# Reshaping a minibinder for a DsrE/DsrF-like protein

Let's begin on the surface our binder covers: a patch of helices and loops where nonpolar side chains lie between acidic ones. It belongs to a DsrE/DsrF-like family protein from Knoellia sp. DB2414S. Nothing here is measured in the laboratory; every structure and binding effect is a computational prediction.

Here is the target: MSTATTRAEDEVGVVIHLDEDTSGKFEAVLRNVGHLLDELDRSPVELVAHGPGVAVMLRSNPHAGTVQDLRDRGLSLVACGNTLARMDIAPQELAPGVSVASSGLGQLVRRQRQGWSYVRP

And here is our starting binder, 89 residues long: SRFGGREPLSAEEIDELSDAFARDLASILSGEAILRHHRLRKRLKRRAGSISLREMLGEFRAFLRELGIPERDFRRAARAVERAARRMQ

The binder's first helix rests on target P62, and a short loop passes target T22. Its second helix begins beside target D21, sets I34 and L35 against the nonpolar patch, and reaches target E93 with H38 and K42. A script chooses replacements in the binder, always working from the best design so far, which I call the template.

## S30G/G31E

The way I see it, S30G/G31E is a large predicted loss for binding. In the template, S30 touches target T22, and G31 shares a backbone hydrogen bond with target D21. The variant cannot be placed reliably, so I can only suspect that glutamate sits poorly beside that aspartate.

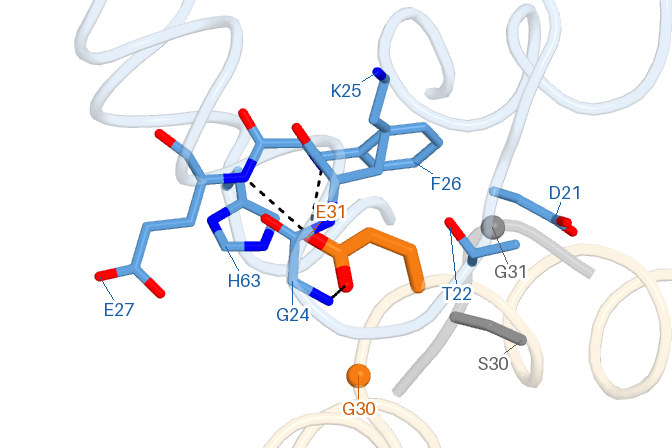
S30G/G31E near target D21 and T22, with old side chains gray, new ones orange and target residues blue. Here and below, any dashes link polar atoms that lie close in one sampled model; the text goes by what most predictions agree on, which may be fewer bonds.

## D19E/L29R

The D19E/L29R variant, modelled with the target, is seemingly a weaker binder. Its E19 gains a hydrogen bond to target S60, while R29 forms a salt bridge with target E27 and a backbone hydrogen bond to H63. But binder A22 and A26 leave target P62, and A26 loses its bond to H63, which may outweigh those gains.

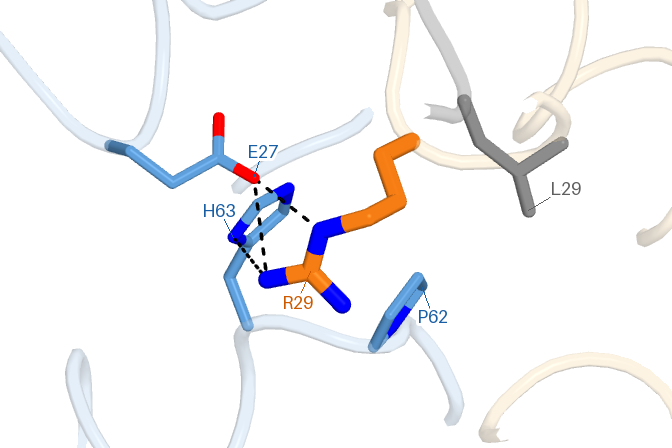
L29R with target E27, P62 and H63.

## A26G/E32G/H38S

Following A26G/E32G/H38S, the complex is predicted to be much less stable, and its arrangement is uncertain. Binder H38 normally lies against target L58 and hydrogen-bonds to S60 and E93. Serine probably cannot span that site, and the glycines may loosen both helices.

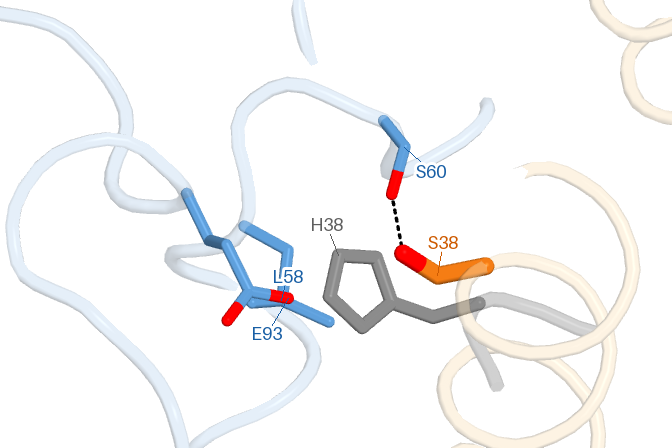
H38S with target L58, S60 and E93.

## A22I/L35V

I read A22I/L35V as a predicted loss for binding. Binder I22 still meets target P62, but where L35 reaches target P52, A55 and M87, valine keeps only A55. New contacts appear elsewhere, while backbone bonds to target H63 and S23 disappear. The shorter side chain may underfill the patch.

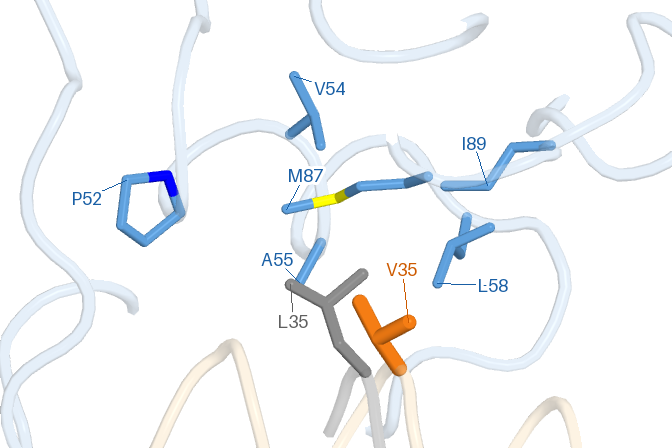
L35V with target P52, A55 and M87.

## S30W/K42R

Modelled in the complex, S30W/K42R seems no different as a binder. Its W30 touches target D21 as well as T22, and R42 keeps the salt bridge to target E93 while adding one to D88. These extra contacts bring no evident benefit, so the template stays.

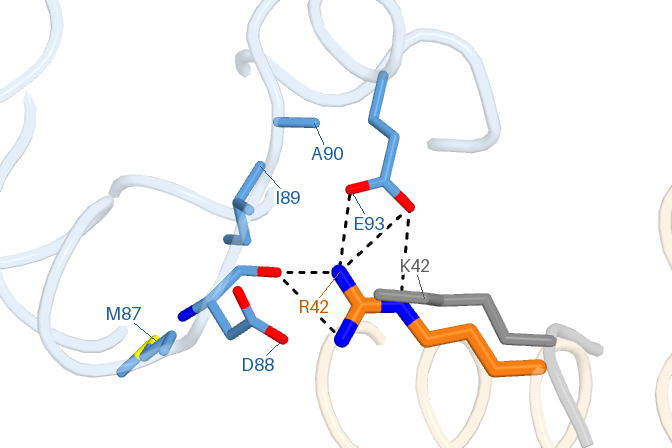
K42R with target D88 and E93.

## A26T/G31W

Following A26T/G31W, the computed complex is far less stable. Both original residues are small and close to the target, A26 against its P62 and G31 against its D21. Crowding is plausible, especially from tryptophan, but there is no dependable structure to check.

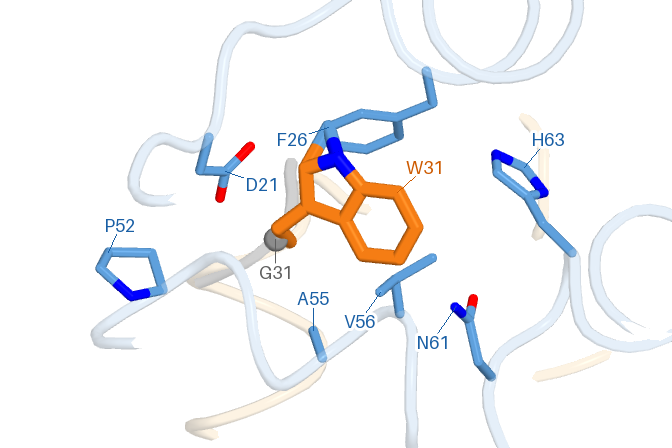
G31W with target D21, F26 and P52.

## S30Q/E32M/R41E

To my eye, S30Q/E32M/R41E is a heavy predicted loss. Binder E32 sits near the like charge of target D21, so methionine might seem a relief. Yet with S30 changed beside target T22 and R41 reversed in charge near target S60, no clear binding arrangement emerges. The contacts don't tell us why.

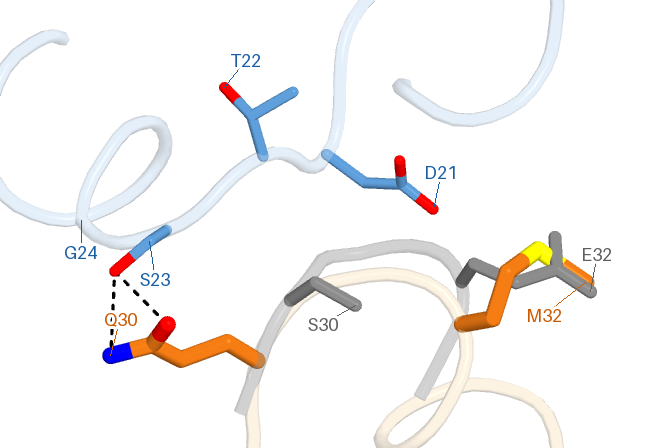
S30Q and E32M with target D21, T22 and S23.

## A22I/G31S/K42R

The modelled A22I/G31S/K42R variant appears a much weaker binder, with no trustworthy placement. We have seen I22 keep its contact with target P62, and R42 with target E93. My suspicion therefore falls on the serine beside target D21, though this design doesn't isolate it.

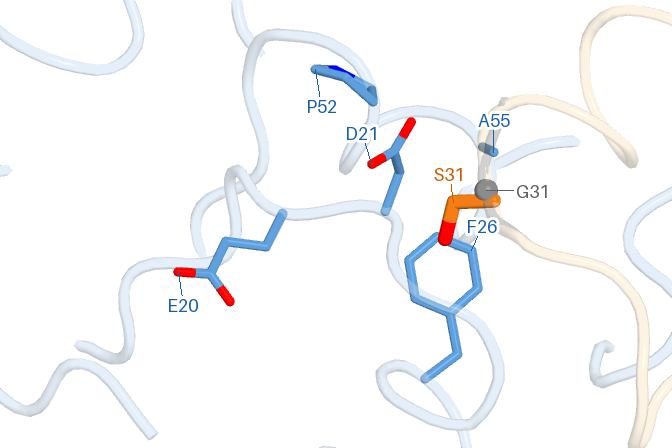
G31S laid onto the template's pose, near target D21, F26 and P52.

## L29F/G31S/E32G

After L29F/G31S/E32G, we expect a far less stable complex. These replacements cluster where the binder's loop enters its second helix, facing target D21 and S23. They may disturb the backbone bond to D21, although the new contacts are unresolved.

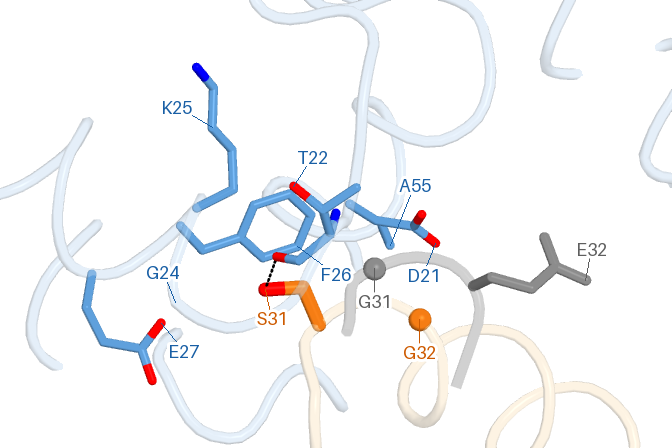
G31S and E32G with target D21, T22 and F26.

## D19E/L35V

As I see it, D19E/L35V is a major loss for predicted binding. Each replacement has appeared in a weaker design that still had a defined interface; this pair has none. Shortening binder L35 may again cost contact with target P52 and M87, but that doesn't explain the size of the drop.

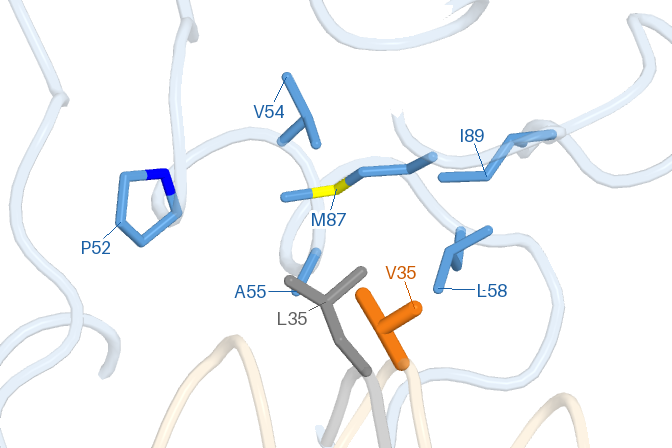
L35V facing target P52, A55 and M87.

## I34M/H38K

The I34M/H38K variant, as modelled, looks a far weaker binder and finds no convincing fit. In the template, I34 nestles against target F26, A55 and P62, while H38 links target S60 and E93. Flexible methionine and lysine may match the general chemistry of these sites without matching their shape.

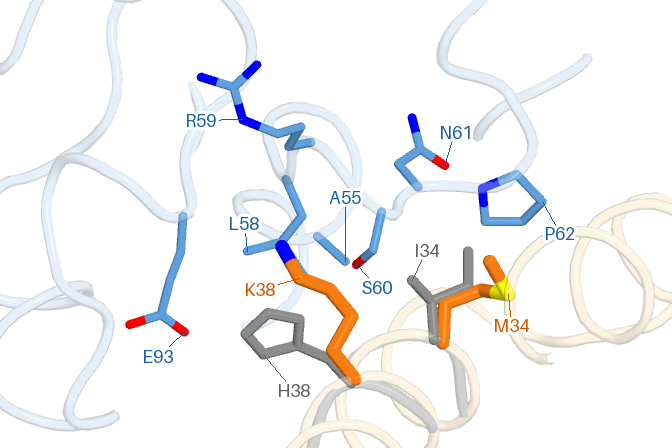
I34M/H38K laid onto the template's pose, near target A55, S60, P62 and E93.

## L29Q/S30D

Following L29Q/S30D, the predicted complex is much less stable. Binder L29 only grazes target S23, while S30 rests on target T22. An aspartate here could repel nearby target D21, but with the variant's position uncertain, that remains a guess.

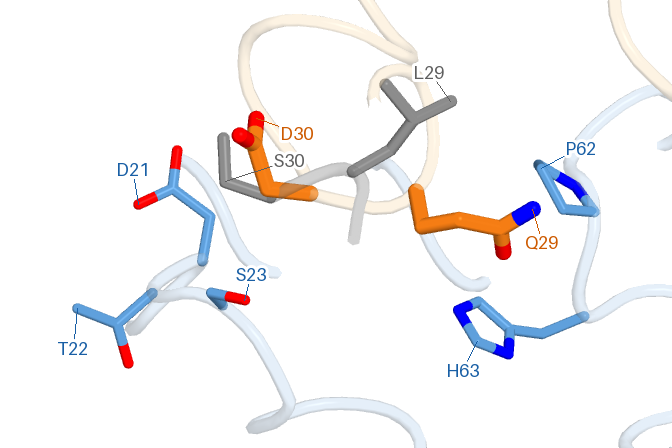
L29Q/S30D with target D21, T22 and S23.

## E32F/H38L

I take E32F/H38L as a large computed loss, with no reliable interface. Phenylalanine removes the like charge near target D21, but leucine cannot make histidine's hydrogen bonds to target S60 and E93. Nonpolar bulk alone may be insufficient at binder position 38.

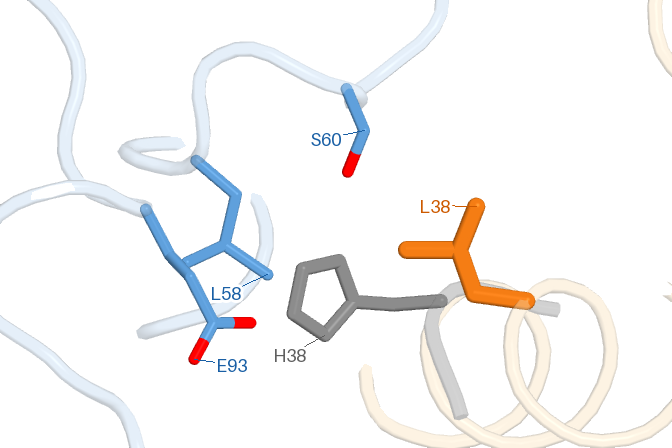
H38L with target L58, S60 and E93.

## S30R/R41T

Modelled with the target, S30R/R41T is seemingly a much weaker binder. The template's contacts here look modest: S30 leans on target T22, and R41 just brushes target S60. They don't explain why the variant has no well-defined place on the target.

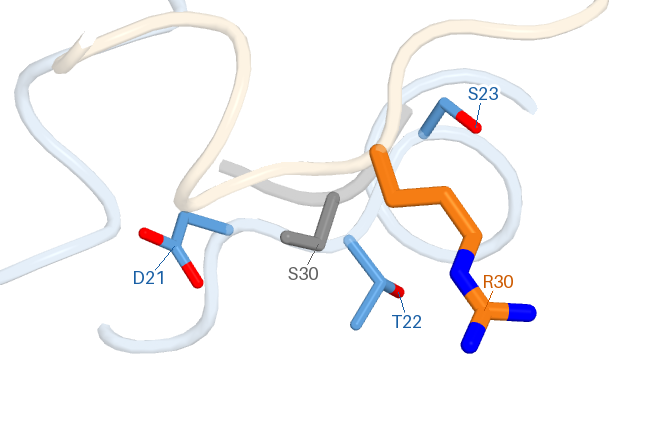
S30R with target D21, T22 and S23.

## A22S/R23N/I28L

Following A22S/R23N/I28L, the complex is predicted to be more stable. Binder S22 keeps the contact with target P62, which N23, like the arginine, scarcely reaches. Binder position 28 loses its backbone bond to target S23, while S30 gains a hydrogen bond to the backbone of target D21. Perhaps the loop settles more comfortably, though I can't credit any single replacement. All three enter the new template.

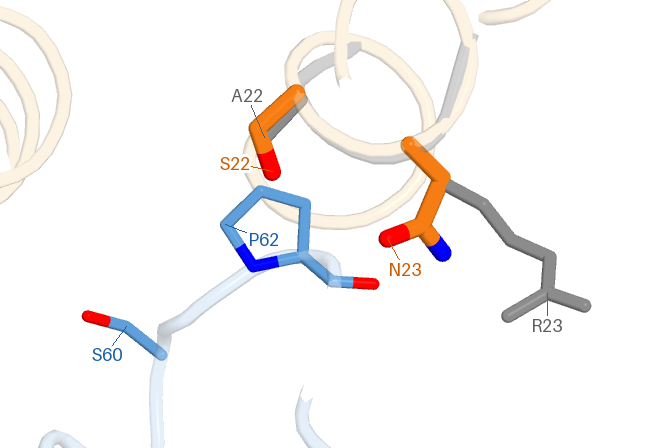
A22S and R23N with target S60 and P62.

## N23R/G31A

The way I see it, N23R/G31A is a predicted gain for binding. The restored arginine remains at the fringe of target P62. Binder A31 has a backbone bond to target D21 and adds packing against D21, F26 and P52. Nearby, binder L28 regains the bond to target S23, and S30 now bonds to the side chain of target D21, although S30 leaves target T22 and L35 leaves target P52. I infer that alanine's methyl fills a small nonpolar space. Both replacements carry forward.

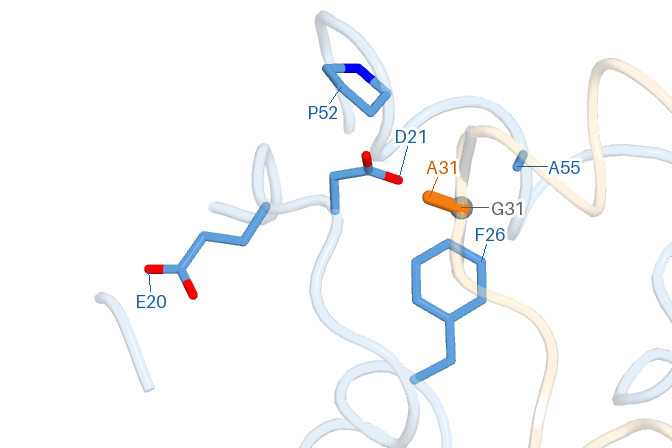
G31A with target D21, F26 and P52.

## R23E/E32I/H38Q

The R23E/E32I/H38Q variant is modelled as a far weaker binder than this template, with no credible placement. Binder R23 hardly engages the target, but E32 makes a backbone bond to target D21, and H38 holds target L58, S60 and E93. Glutamine can hydrogen-bond, yet may lack the fit of histidine's ring.

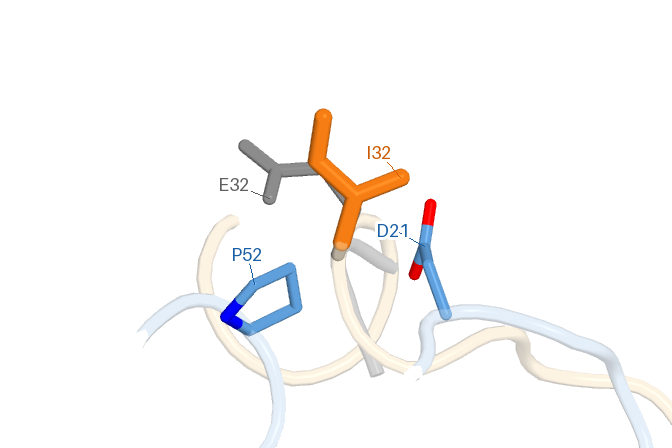
E32I laid onto the template's pose, near target D21 and P52.

## L28I/A31P

Following L28I/A31P, the computed complex is more stable. The restored I28 keeps the backbone bond to target S23. Binder P31 sits against target D21, F26 and P52 but, lacking an amide hydrogen, gives up alanine's bond to D21. Proline often suits a helix's first turn and may stiffen this one, although the contacts alone don't explain the gain. Both replacements are kept.

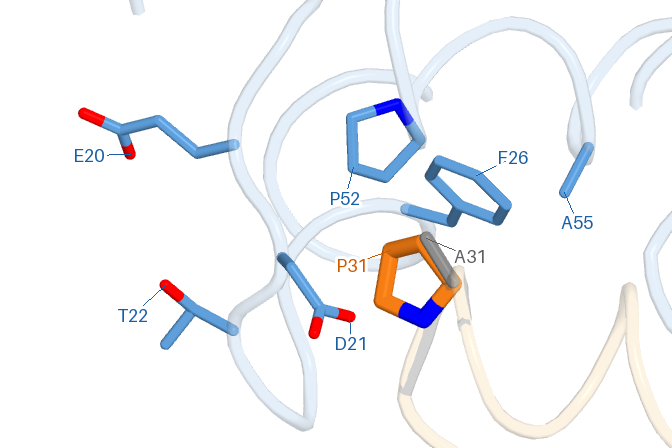
A31P with target D21, F26 and P52.

## A22S/G31P: the net change

That last design is the best overall, with far better predicted binding than the start. Because positions 23 and 28 have reverted, it differs only by A22S/G31P.

Here is its sequence: SRFGGREPLSAEEIDELSDAFSRDLASILSPEAILRHHRLRKRLKRRAGSISLREMLGEFRAFLRELGIPERDFRRAARAVERAARRMQ

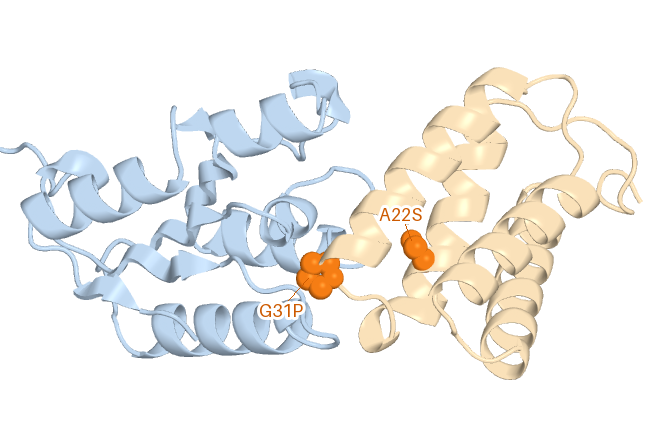
The final complex, with the target pale blue, the binder pale orange and the A22S/G31P side chains as orange spheres.

So what does this target want? The predictions favor a compact nonpolar residue, proline or alanine, at binder position 31, against target F26 and P52. They favor keeping the binder's hydrophobic I34 and L35 around target A55, its H38 between target S60 and E93, and a positive side chain at 42 to pair with E93. In the best design, small binder residues at 22 and 26 cover target P62, while S30 and the neighboring backbone hydrogen-bond to target D21 and S23.

The predictions discourage glutamate, tryptophan or serine at binder position 31, shortening L35, and replacing H38. Every design that replaces binder E32 also fares badly, despite its like charge with target D21, and added salt bridges bring no assured gain. Since replacements always come in groups, treat each of these preferences as an inference.